Minibinder design against a Reticulibacter mediterranei oxidoreductase

The target was a nitroreductase family deazaflavin-dependent oxidoreductase from Reticulibacter mediterranei, possibly one domain of the full protein.

Target sequence: MTKTFHMTSGMKIGTAILTALLRAGFPLGPLTLLSVRGRKSGKVYTTPVALVEQDGRSFLVAAFGVVNWVKNIRAAGQVWLMRGWHTESMGVVELEAREAAPILKRFLQSFQRVPFIPPYFDVTPKSSLADFEREAMHHPVFCLVSTKVMQE

Starting binder, 73 residues: SARERYERFREAPPDRLRELFREEFAEAGISPEVLRREEEGGSLTALIVRVVRRLRAGDYDPHEILAEVFAPF

The two are predicted to dock like this:
Amino acid sequence: MTKTFHMTSGMKIGTAILTALLRAGFPLGPLTLLSVRGRKSGKVYTTPVALVEQDGRSFLVAAFGVVNWVKNIRAAGQVWLMRGWHTESMGVVELEAREAAPILKRFLQSFQRVPFIPPYFDVTPKSSLADFEREAMHHPVFCLVSTKVMQE
Amino acid sequence: SARERYERFREAPPDRLRELFREEFAEAGISPEVLRREEEGGSLTALIVRVVRRLRAGDYDPHEILAEVFAPF
Repeated sequence: MTKTFHMTSGMKIGTAILTALLRAGFPLGPLTLLSVRGRKSGKVYTTPVALVEQDGRSFLVAAFGVVNWVKNIRAAGQVWLMRGWHTESMGVVELEAREAAPILKRFLQSFQRVPFIPPYFDVTPKSSLADFEREAMHHPVFCLVSTKVMQE
Repeated sequence: SARERYERFREAPPDRLRELFREEFAEAGISPEVLRREEEGGSLTALIVRVVRRLRAGDYDPHEILAEVFAPF
């Protein structure tokens, strides 16, 4: 039985620490700040996320399932990403389960040693792609697309 | 600028770091009561100093940073 995500006060504090470090520009590998317009409030919300890179494309993985930033992305179709000292507007495309499976596997391969991540998954990095297809139903994956292409 | 912010984080003494992170906690909507509880015994300040010291030393392993930041929680 996989863990259901609940935002505790401790998780809020840890997230705020991580957000502060990323805003300060510390290079934390695949970790970046994602900003998205709230679907109900219209306000812009910022959260740390991990990017998965594969074949020259960048992906967002919802390790904790369908949480608020996922719902907001689905409504907005666009995000802002802070990479280092630069902010870039990106479009998003949600992947179907078959396309998401290899990305989700790559994510878990990278993050399995972070203790609070594996409890949210019913698979391991050694599980089959068919198992990851089923797992993808609980972990949305988005492909980031350049708005430059859309502007041309 | 983010570069100016980064430079301040690199040199800030513990009391200044606490203030910078307090601004982020307020922006995140963390209540003062919750912060007082988590600050009990100085453990939150110690965590912040330890993480920033690691980053100042060039230790940018995201897996270790994530594990350390969230270990108390």

The site comprised a largely hydrophobic target helix (S9 to A24), the following stretch to L31, W85, and the segment from S110 to F116. All structures and binding effects here are a prediction model's estimates, not measurements. Each variant was made from the best design so far, called the reference, and compared with it. Mutations always refer to the binder.

Variant 1. A2G/H63E altered A2, which lay against target W85, and H63, which packed on target F111, R113 and V114 and hydrogen-bonded to R113 and the S110 backbone. The score was essentially unchanged, and neither mutation was kept. G2 only grazed the target, while E63 lost S110 and F111 but formed a salt bridge with R113. The charge pairing may have offset the lost packing.

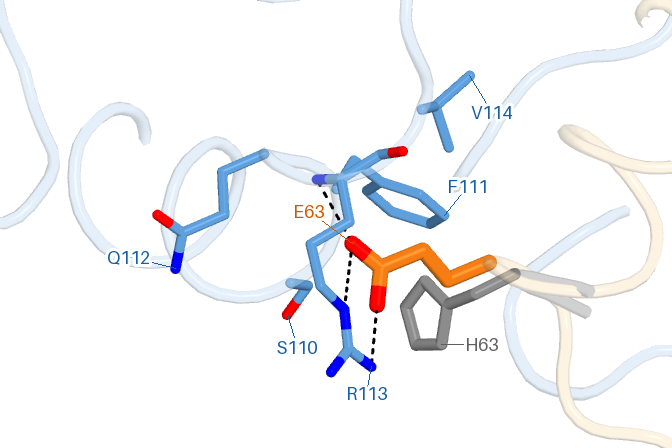
H63E beside target S110 to V114, with the old side chain gray, the new one orange and target residues blue. The close-ups each come from a single predicted structure, whose polar contacts are dashed; the text follows the consensus of the predictions, so the two can differ.

Variant 2. F21Y/F25M changed two phenylalanines in binder helix 2, with F21 covering target I17, A20 and L21, and F25 covering I13, A16 and I17. The pair was predicted to bind more weakly. Y21 only brushed A20, and M25 lost I17. This nonpolar face probably suited plain rings better than a hydroxyl or a flexible chain, though either mutation could have been responsible.

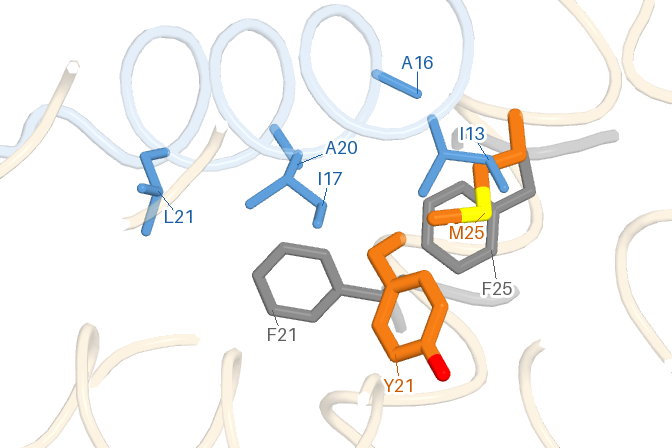
F21Y and F25M with target I13, A16, I17, A20 and L21.

Variant 3. L55A shortened a leucine in binder helix 4 that rested on target L21 and F26. It was inferior by the score. A55 reached only F26, and new contacts elsewhere, including binder R56 on F26, did not compensate. Leucine likely filled space that a methyl group could not.

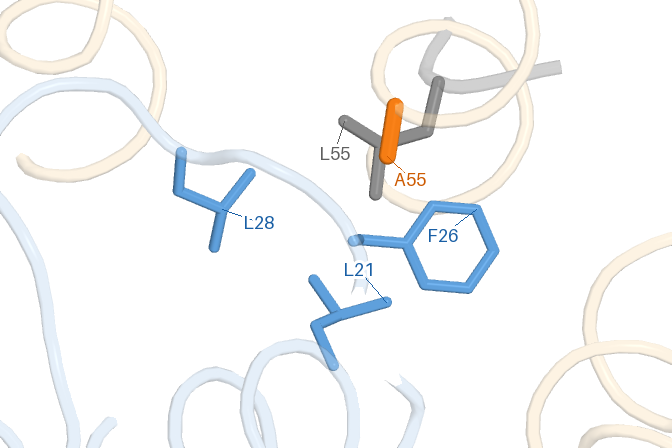
L55A with target L21, F26 and L28.

Variant 4. V51A/L55V trimmed the same leucine along with V51, which had slight contact with target L21. This was expected to hurt. V55 still touched L21 and F26, and A51 skimmed I17 and L21, but binder F21 lost target L21 and binder P62 lost L28. The smaller side chains may have disturbed the surrounding packing.

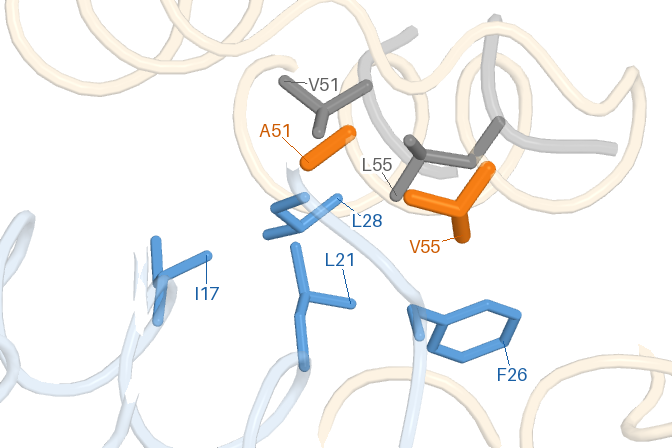
V51A and L55V with target I17, L21, F26 and L28.

Variant 5. D61Y/V69W replaced D61, a loop residue salt-bridged to target R113, and V69, which sat on target G14 and I17 from binder helix 5. Predicted binding was far weaker. The model could not place the binder reliably, so no new contacts could be read. Tryptophan may have been too bulky against the target helix, but the acidic partner of R113 was also gone.

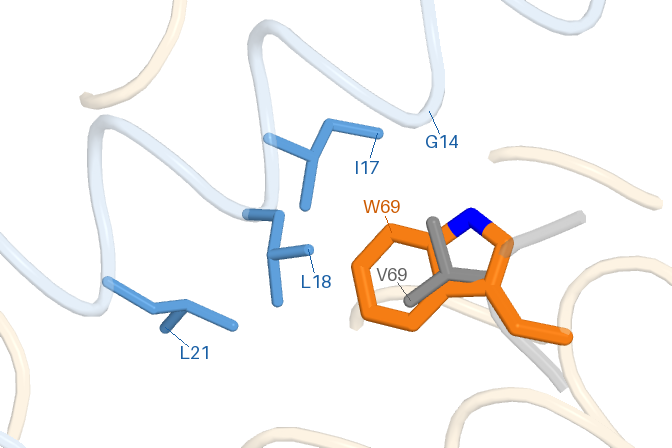
V69W with target G14, I17, L18 and L21.

Variant 6. R3I/V69Q paired another substitution at V69 with one at R3, which lay on target W85. The variant was far inferior by the score, and its binding position was uncertain. A polar amide would plausibly be costly to bury against G14 and I17, although R3I could have contributed.

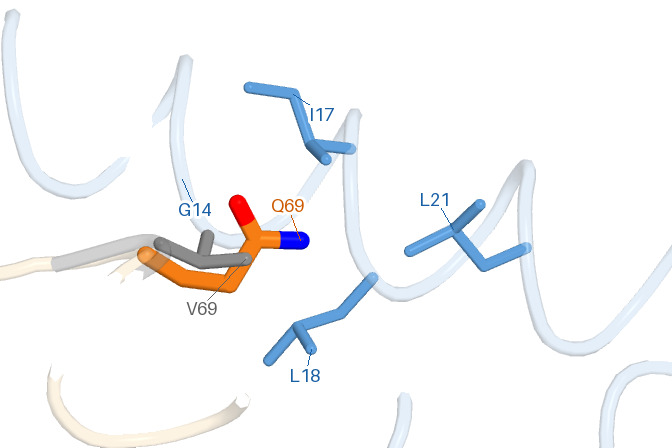
V69Q with target G14, I17, L18 and L21.

Variant 7. H63Y/F70Y put tyrosines in place of H63, beside target S110 to V114, and F70, which packed on target M11, G14, T15 and F116. The result was predicted to bind more tightly and became the reference. Y63 exchanged the histidine's hydrogen bonds for broader packing on P30, S110, F111, R113 and V114. Y70 kept the phenylalanine's contacts and added hydrogen bonds to T15, including its backbone. Either gain could explain the improvement.

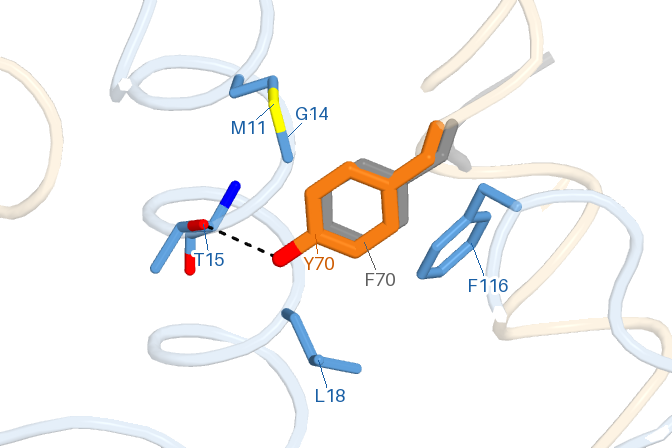
F70Y with target M11, G14, T15, L18 and F116.

Variant 8. R3Q removed the charge from a residue in binder helix 1 that now only brushed target W85. It made no appreciable difference to the score and was not kept. Q3 touched W85 just as lightly, suggesting that this position contributed little.

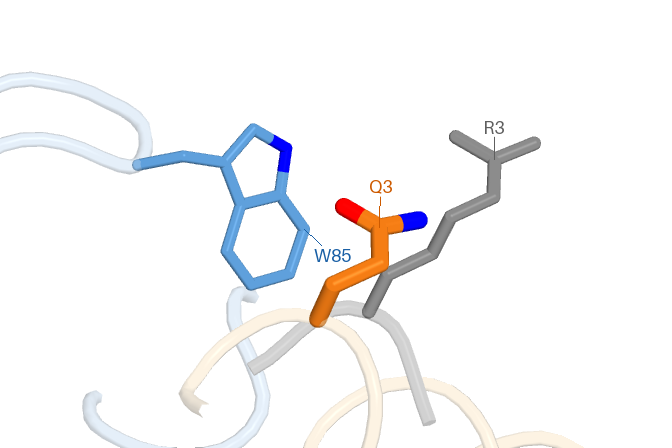
R3Q beside target W85.

Variant 9. F9W/P62F enlarged F9, which packed on target A24 and F26, and P62, which lay on target L28 and G29. Weaker binding was predicted. W9 added A20, and F62 added P30, L31 and F111, but binder Y60, Y63 and I65 lost P27, P30 and L28, respectively. The larger rings may have displaced their neighbors, and replacing proline may have altered the start of helix 5.

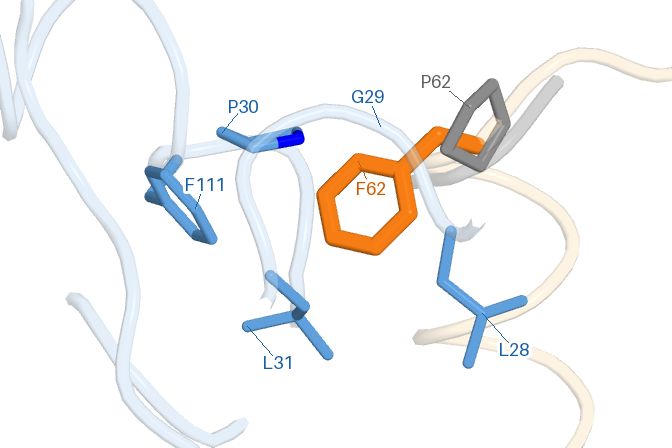
P62F with target L28, G29, P30, L31 and F111.

Variant 10. F21N/V69R introduced polar residues at F21, over target I17, A20 and L21, and at V69, over G14 and I17. This was expected to hurt greatly, and no dependable bound arrangement emerged. Both mutations probably mismatched the hydrophobic helix face. All three substitutions at V69 had accompanied large predicted losses, though none was tested alone.

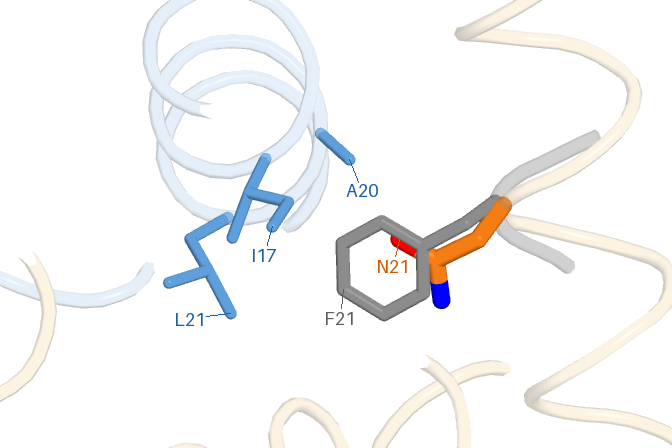
F21N with target I17, A20 and L21.

Variant 11. A2T/R5A changed A2, against target W85, and R5, in marginal contact with target R23. The score stayed about level, so the reference was retained. T2 still packed on W85, while A5 had no persistent contact. Neither original side chain appeared essential in this design.

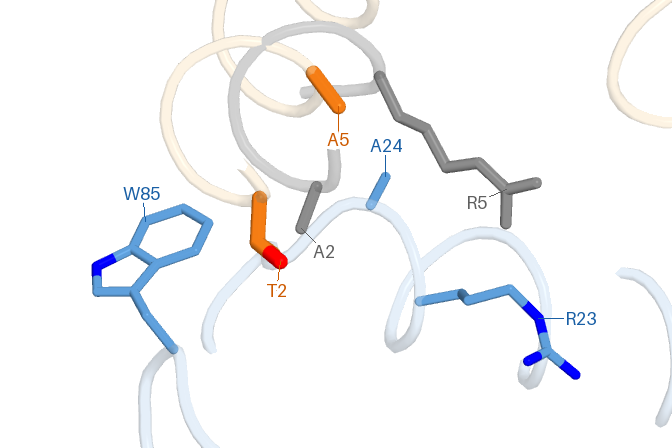
A2T and R5A with target R23, A24 and W85.

Variant 12. Y6R replaced a tyrosine in binder helix 1 that lay on target A24, G25 and W85. It was superior by the score and was carried forward. R6 packed on A24, F26 and W85, while binder R5 gained A20 and F9 gained A20 and L21. A few helix 5 contacts were lost. Arginine's long, flexible chain may have let helix 1 settle closer, and its charged tip could have paired favorably with the W85 ring.

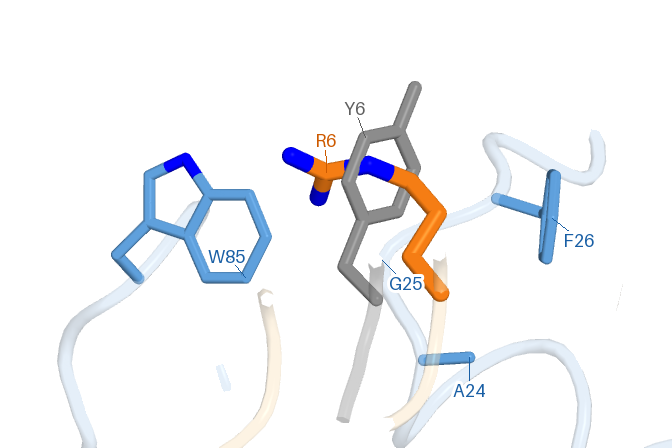
Y6R with target A24, G25, F26 and W85.

Variant 13. A2G/A67R changed A2, still on target W85, and A67 in binder helix 5, which scarcely reached target V114 and P115. The combination was expected to help and became the reference. G2 grazed R23, A24 and W85, while R67 packed on P115. Binder P62 gained P30 and L31, although D61 lost its salt bridge to R113. The longer reach at position 67 was a plausible cause, but neither mutation was isolated.

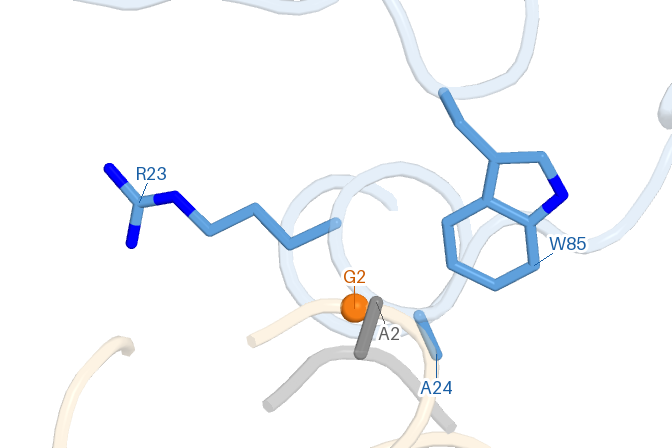
A2G with target R23, A24 and W85.

Variant 14. Y70L removed the tyrosine that packed on target M11, G14, T15 and F116 and hydrogen-bonded to T15. The binder was predicted to bind far more weakly. L70 kept M11, G14 and F116 but lost all contact with T15. This single mutation suggested that the ring, its hydroxyl or both were important.

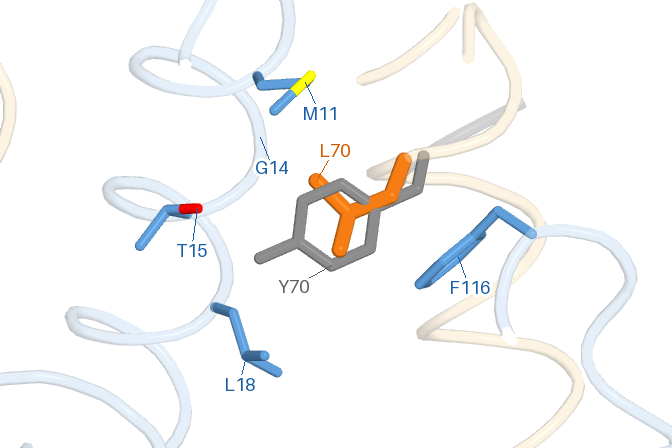
Y70L with target M11, G14, T15, L18 and F116.

Variant 15. D15E/L35V changed D15 in a binder loop and L35 in helix 3, neither of which consistently touched the target. By the score, it was far inferior. The new residues also stayed off the target, while binder F9 and V51 lost L21, E24 lost T19, and a few contacts formed elsewhere. These shifts did not explain so large a drop, which may have involved the binder's own fold.

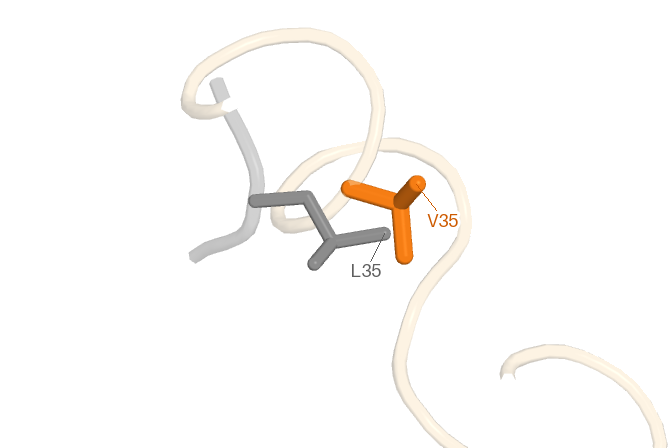
L35V, with no target residue close enough to be drawn.

Variant 16. R5F/I30V replaced R5, which packed on target R23 and A24 despite sharing the charge of R23, and I30, a loop residue on target K12 and I13. A large loss of affinity was predicted. F5 packed on A20 and A24, and V30 kept both its partners, but binder F9 lost A20 and V51 lost L21. Removing the like-charge pair was evidently not enough. F5 may have crowded F9, though the contacts left the cause unclear.

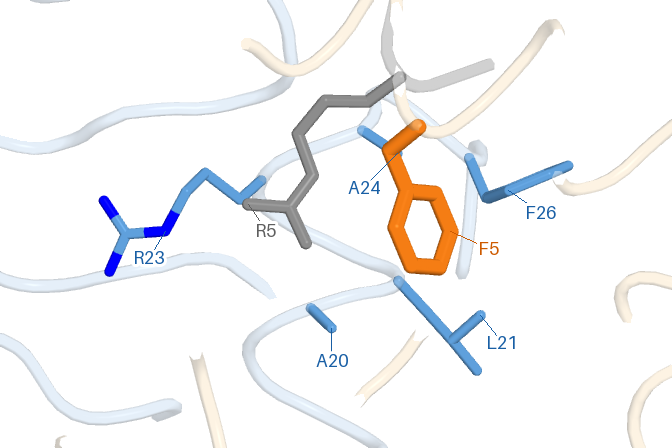
R5F with target A20, L21, R23, A24 and F26.

The best design was variant 13, which carried A2G/Y6R/H63Y/A67R/F70Y. It was far superior to the start by the score, and its interface was modelled with confidence.

Final sequence: SGRERRERFREAPPDRLRELFREEFAEAGISPEVLRREEEGGSLTALIVRVVRRLRAGDYDPYEILREVYAPF

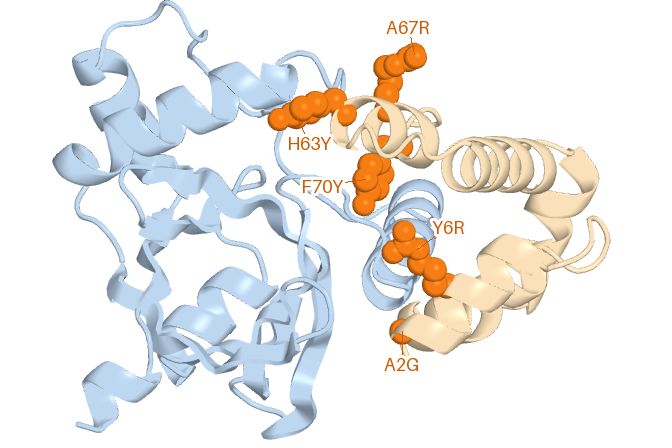
The final complex, with the target pale blue, the binder pale orange and side chains that differ from the start shown as orange spheres.

The predictions favored close nonpolar cover of the target helix: phenylalanines at binder positions 9, 21 and 25, leucine at 55 and a compact valine at 69. They favored tyrosine at 70, packing near target G14 and hydrogen-bonding to T15, and arginine at 6, against target A24, F26 and W85. Binder P62, Y63, L66 and R67 covered target L28, P30, L31 and the segment from S110 to P115, though support for Y63 and R67 came only from paired mutations. At the rim, binder E24 and E27 paired with target R23, and E64 with R113, but these salt bridges were not tested. Positions 2 and 3 tolerated modest changes.

The predictions argued most directly against alanine at 55 and leucine at 70. Paired mutations also cautioned against polar groups at 21 or 69, larger rings at 9, 62 or 69, and assuming that conservative changes away from the interface are harmless.